Side-chain edits in a minibinder against hemolysin expression modulating protein

The target was the hemolysin expression modulating protein of Pantoea: MTKTDWLMKFRRCHTLATLETVYEHLSYKVNDDEGYAMTQAYDHRKAEFAAGKLFDRVPGYVWRFVK

The starting minibinder had the sequence: QSFSKDLSNYSLKELRRALKEFIDYLEGFKREVEKLGTSAARQFADEIEFLLEVLRNAPDSKKDLQKDVEGAILEYEFDARRFRRFVARVKAKQ

Computed backbone of the complex, before any changes:
Amino acid sequence: MTKTDWLMKFRRCHTLATLETVYEHLSYKVNDDEGYAMTQAYDHRKAEFAAGKLFDRVPGYVWRFVK
Amino acid sequence: QSFSKDLSNYSLKELRRALKEFIDYLEGFKREVEKLGTSAARQFADEIEFLLEVLRNAPDSKKDLQKDVEGAILEYEFDARRFRRFVARVKAKQ
Repeated sequence: MTKTDWLMKFRRCHTLATLETVYEHLSYKVNDDEGYAMTQAYDHRKAEFAAGKLFDRVPGYVWRFVK
Repeated sequence: QSFSKDLSNYSLKELRRALKEFIDYLEGFKREVEKLGTSAARQFADEIEFLLEVLRNAPDSKKDLQKDVEGAILEYEFDARRFRRFVARVKAKQ
């Protein structure tokens, strides 16, 4: 699965708390070959929650507000 | 290597120098990352190349150049932190 595929899955999470729980659970199951792309999508979805909007590409300034 | 994330007091000349220094750093670092040979390293190198494309095509106005350089530094630091954490997590599974 690509980053985009994972992002579409994570967009089903409607709160940051759900996203964190789902991400942590998946990080023990997903193989290393897909794990990086999954983590990229997780960080992208966190950025969407921080900004209160969806992005195709997260603008650089938004990363200031993401942990 | 540490890069300033607040360039508001930089002149256009200073911004151009910061831009060149960051491009040179990213080009060299991308080559080092590519040598690792893993799928994660390839994907991180792709993130770096995207930043390079933005920086190489950055506008030559002070306001727009500042925005692009600051944004790229912030994104790079986040990407680099993600890559380091991922590699550490993979190693811990061994």

All structures and binding outcomes described here were predicted by computer, and none was measured.

The first mutant carried E75Y in helix 3 of the binder, where the glutamate formed a salt bridge with target R57 and lay against target W63. It ranked lower than the starting design, which remained the baseline. The mutant could not be placed on the target with confidence. Tyrosine is neutral and bulkier than glutamate, so it probably gave up the charge pairing and may also have crowded the site.

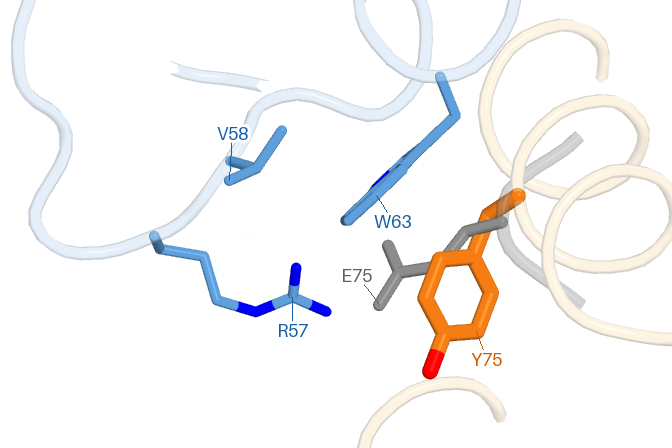
E75Y overlaid on the earlier pose, with the old side chain in gray, the new one in orange and target R57, V58 and W63 in blue. These views use one predicted model apiece and draw its polar contacts as dashes; the text goes by what most predictions agree on, which may be fewer bonds.

R82M, also in helix 3, replaced an arginine that packed against target Y36, T39 and Q40 and made a salt bridge with target D43. This mutant also ranked lower, and no reliable arrangement of the complex emerged. Methionine keeps much of arginine's greasy length but none of its charge, which suggested that packing alone was insufficient here.

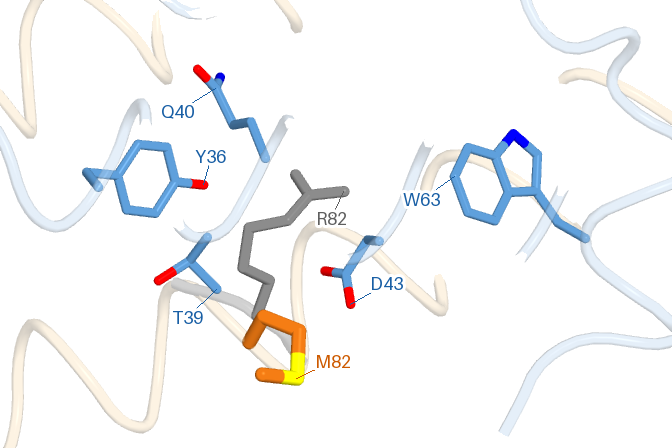
R82M overlaid on the earlier pose, with target Y36, T39, Q40, D43 and W63.

F78M changed the helix 3 phenylalanine that rested among target D43, W63, V66 and K67. The result was a lower rank, with the binder's position left uncertain. A flexible methionine is still hydrophobic, but it may have covered the target's tryptophan and valine less well than a flat, rigid ring.

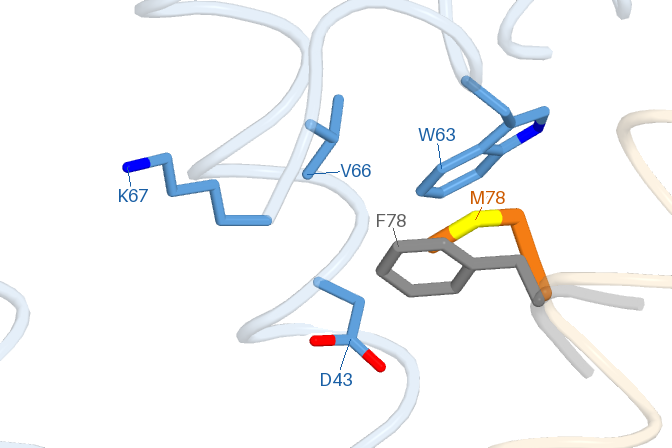
F78M on the earlier pose, among target D43, W63, V66 and K67.

G71H and D79M were made together in helix 3, where the glycine had grazed target G60 and Y61 and the aspartate had only brushed target Y36. The pair ranked lower than the baseline and gave no dependable model of the complex. Histidine may have needed room that glycine had left free, but the effects of the two edits could not be separated.

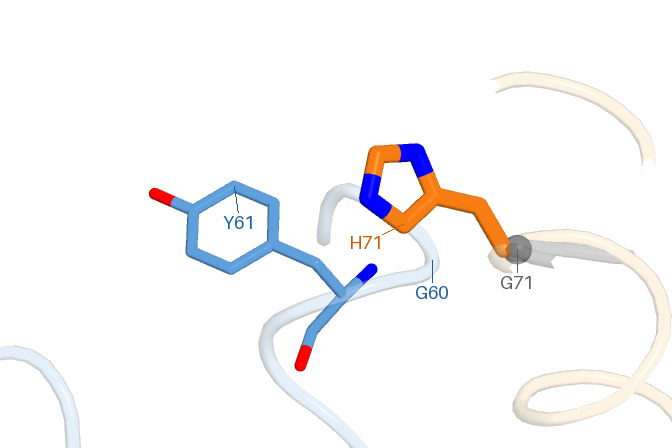
G71H on the earlier pose, beside target G60 and Y61.

In helix 2 of the binder, Q43M replaced a glutamine that leaned on target Y36. The mutant ranked higher and became the baseline. Methionine kept the contact with target Y36 and also reached target A37. A nonpolar side chain of similar length probably suited the ring and the neighbouring methyl group better than a polar amide had.

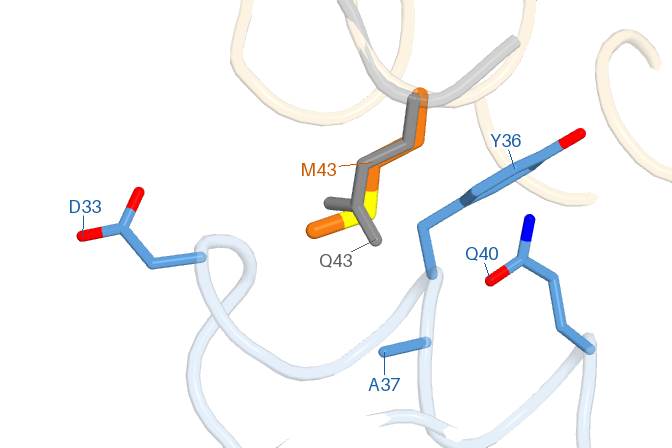
Q43M with target D33, Y36, A37 and Q40.

S39T added a methyl group to a helix 2 serine that lay just within reach of target D33. It ranked lower, and serine was retained. The threonine touched target D33 just as faintly, while elsewhere a salt bridge between binder R85 and target D43 disappeared. Branching near the backbone makes threonine an imperfect helix residue, but the local contacts did not explain the result, and the distant change was not necessarily its cause.

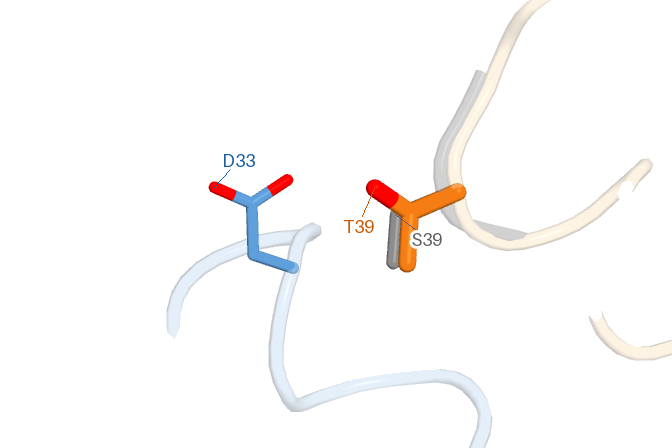
S39T beside target D33.

E75V put a small hydrophobic residue in place of the binder glutamate that paired with target R57 and met target W63. The mutant ranked far lower than the baseline, and its placement was unresolved. Valine can neither reach as far as glutamate nor offer a charge, so excess bulk alone was unlikely to account for the losses at this position.

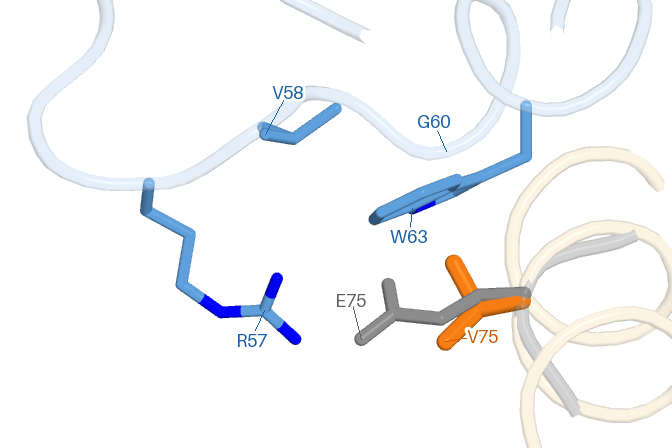
E75V overlaid on the earlier pose, with target R57, V58, G60 and W63.

The next mutant combined F78H with R82M. In the baseline, binder F78 contacted target D43, W63 and V66, while binder R82 ran along target Y36, T39 and Q40 and paired with target D43. Together the edits ranked far lower, leaving no trustworthy picture of the new contacts. A smaller, more polar ring and a missing positive charge could both have contributed, although the cost of F78H alone was unknown.

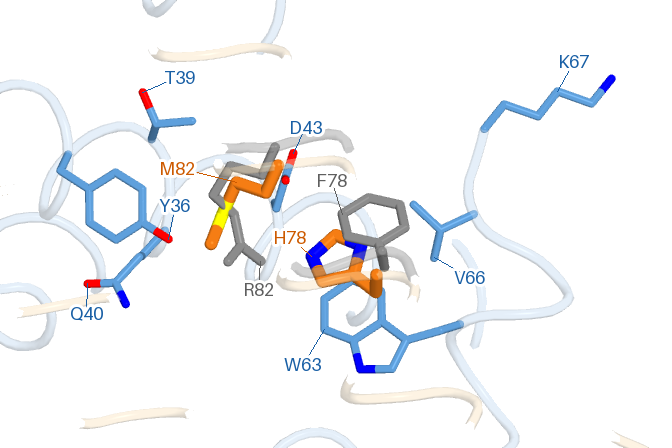
F78H and R82M with target Y36, T39, Q40, D43, W63, V66 and K67.

E75W placed the largest aromatic side chain where the binder's glutamate had engaged target R57 and W63. A far lower rank followed, with no convincing docked structure. Tryptophan can in principle stack against an arginine or another ring, but any such interaction apparently failed to replace the salt bridge.

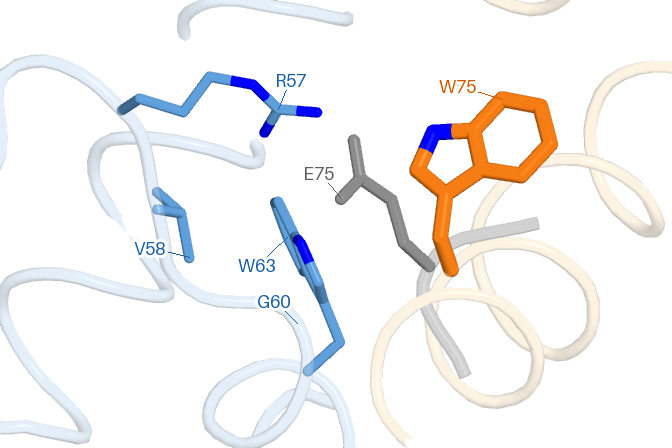
E75W on the earlier pose, near target R57, V58, G60 and W63.

R82L exchanged the binder arginine that spanned target Y36, T39, Q40 and D43 for leucine. This mutant ranked far lower and could not be positioned reliably. Like methionine, leucine offers no partner for the carboxylate of target D43, and its shorter, branched shape probably covered less of the target helix than arginine did.

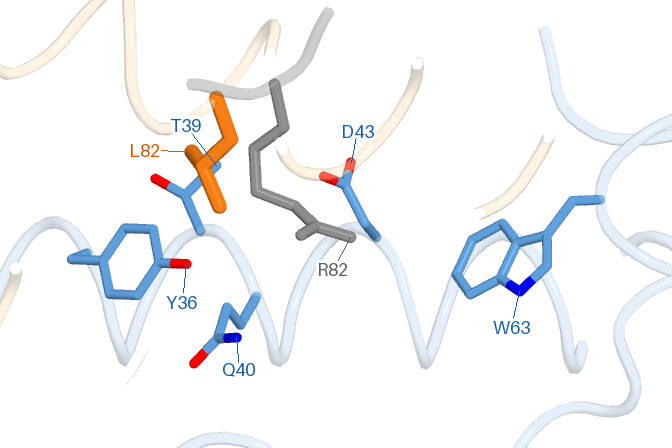
R82L with target Y36, T39, Q40, D43 and W63.

D79N converted the helix 3 aspartate at the fringe of target Y36 into its amide. The mutant ranked far higher, so the baseline now carried both Q43M and D79N. Asparagine still made only glancing contact with target Y36, and the salt bridge from binder R85 to target D43 was lost, so the contacts did not explain the gain. One possibility was that removing a negative charge, while keeping size and polarity, eased the approach to a target surface bearing several acidic residues. D79M had also removed that charge, but with a larger, nonpolar side chain and in the company of G71H.

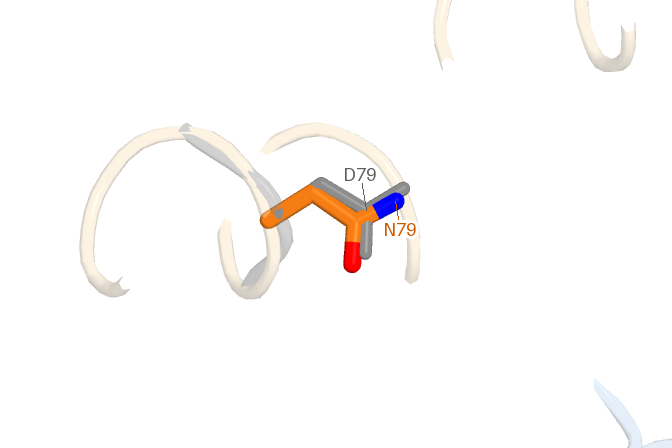
D79N, with no target residue close enough to be drawn.

S39Q in helix 2 was paired with F83L in helix 3. The serine had scarcely reached target D33, whereas the phenylalanine packed against target Y36. The combination ranked far lower than the new baseline. Glutamine lay against target D33 and hydrogen bonded to its backbone, and leucine still met target Y36. Binder R85 regained its salt bridge with target D43 but also came near the like charge of target K46. That repulsion or the loss of aromatic packing may have outweighed the added contacts, though neither edit could be blamed individually.

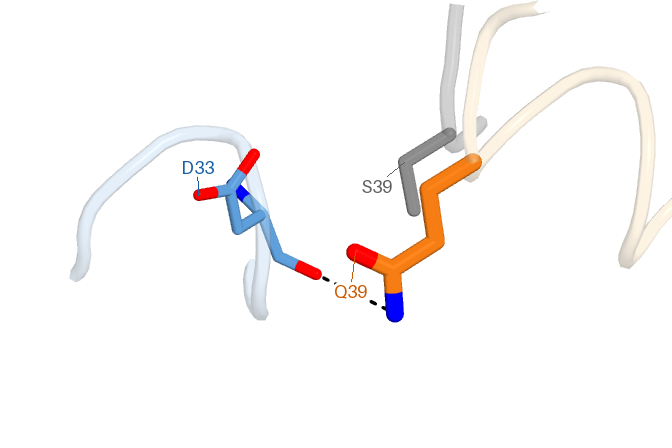
S39Q beside target D33.

F83V and R89H altered two helix 3 residues, the phenylalanine against target Y36 and an arginine that, in this baseline, only skimmed target S27. Here too the rank was far lower. Valine stayed in contact with target Y36, while histidine packed against target S27 and Y28 and formed a hydrogen bond to the backbone of that serine. Both mutants that shrank binder F83 had thus lost ground despite new contacts elsewhere. This hinted that the ring mattered, although it was never edited alone.

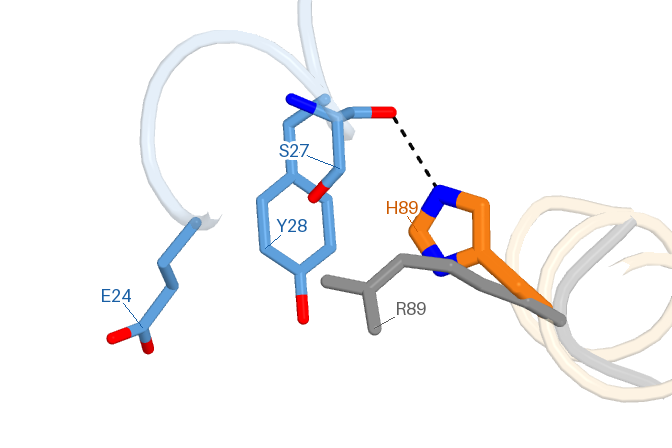
R89H with target E24, S27 and Y28.

E75Y was then made on the current baseline, in which the glutamate still paired with target R57 and rested on target W63. It ranked far lower. The binder was modelled in a different orientation, with the tyrosine against target T18. The edits accumulated elsewhere had apparently not made the salt bridge dispensable.

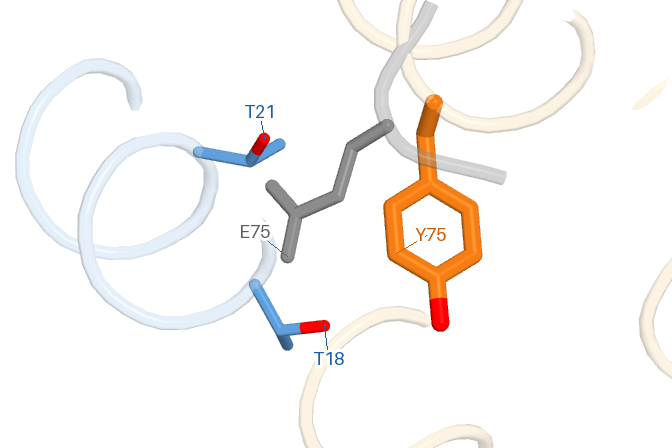
E75Y with target T18 and T21, the old binder overlaid on the new pose.

E75F introduced a ring without a hydroxyl at the same binder position, again replacing the glutamate next to target R57 and W63. The mutant ranked far lower, and no well-supported complex was obtained. Tyrosine, valine, tryptophan and phenylalanine all lack a negative charge, which was the simplest explanation for their shared outcome.

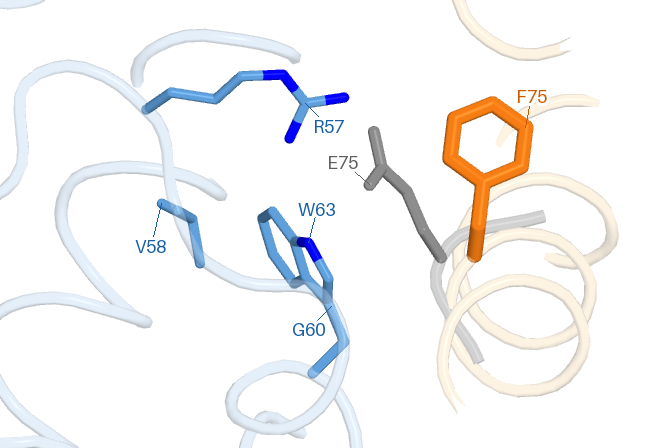
E75F on the earlier pose, with target R57, V58, G60 and W63.

Near the end of helix 3, K93L replaced a lysine that made only marginal contact with target S27 and V30 in the baseline. The edit ranked far lower and left the binding mode in doubt. Such light contacts did not account for so large a drop. The lysine had, however, formed a salt bridge with target D32 in the starting design, so its charge may have mattered more than the baseline structure suggested.

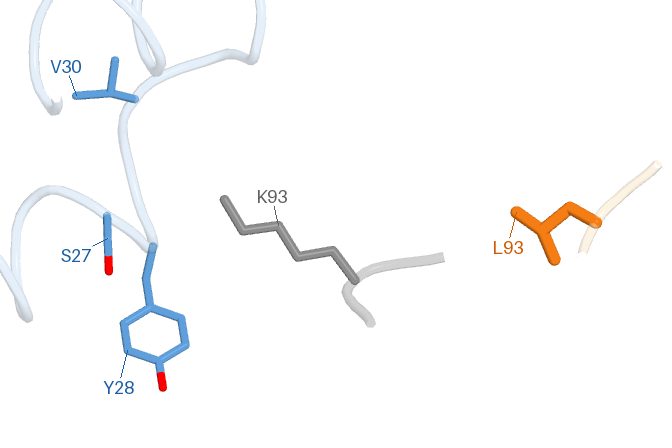
K93L overlaid on the earlier pose, near target S27, Y28 and V30.

F50Y in helix 2 was combined with R81K in helix 3. The phenylalanine had packed against target R57, and the arginine had just grazed target V66. This mutant ranked higher, and both edits were kept. Tyrosine preserved the packing and added a hydrogen bond to target R57, while lysine lightly touched target K67. A backbone hydrogen bond between K5, in a binder loop, and target R64, present in the starting design, also returned. The new hydroxyl was a plausible source of the gain, but neither edit was tested without the other.

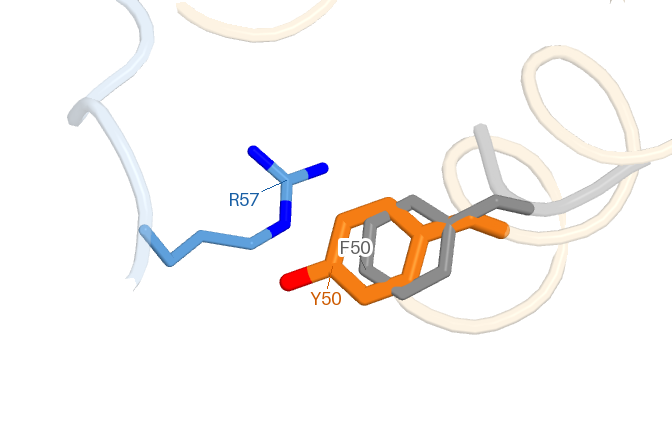
F50Y beside target R57.

The highest-ranking design carried Q43M, F50Y, D79N and R81K. It ranked far higher than the starting design, and its interface was predicted with confidence.

Its sequence was: QSFSKDLSNYSLKELRRALKEFIDYLEGFKREVEKLGTSAARMFADEIEYLLEVLRNAPDSKKDLQKDVEGAILEYEFNAKRFRRFVARVKAKQ

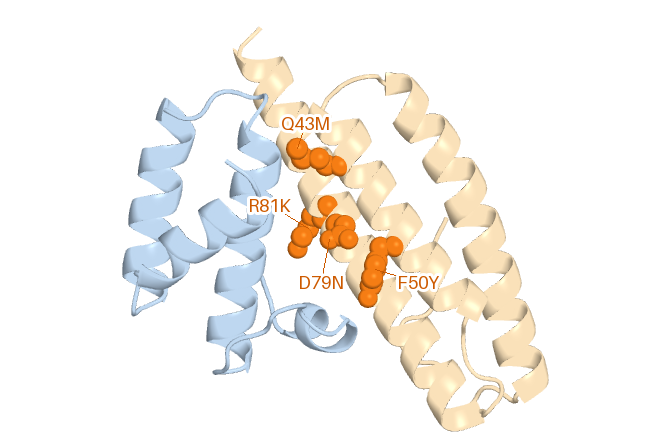
The whole final complex, with the target in pale blue, the binder in pale orange and the side chains that differ from the start as orange spheres.

Taken together, the predictions favored a binder whose helix 3 presented complementary charges on either side of an aromatic residue. Binder position 75 called for glutamate opposite target R57, position 82 for arginine opposite target D43, and position 78 for phenylalanine against target W63 and V66. A second cluster surrounded target Y36, where methionine was preferred to glutamine at binder position 43 and phenylalanine was probably worth keeping at position 83. Binder A40, E47 and F86 also contacted that tyrosine but were never varied. At the edges, the predictions favored neutral asparagine over aspartate at binder position 79, and lysine at position 93, which paired with target D32 in the final model. Tyrosine at binder position 50, hydrogen bonded to target R57, was favored jointly with lysine at position 81.

The predictions disfavored exchanging binder E75, R82 or K93 for hydrophobic side chains, giving up the phenyl ring of binder F78, or putting threonine at binder position 39. Extra peripheral hydrogen bonds did not rescue mutants that also shrank binder F83. Predicted binding improved through modest edits that roughly preserved side-chain size and left the central salt bridges and aromatic packing in place.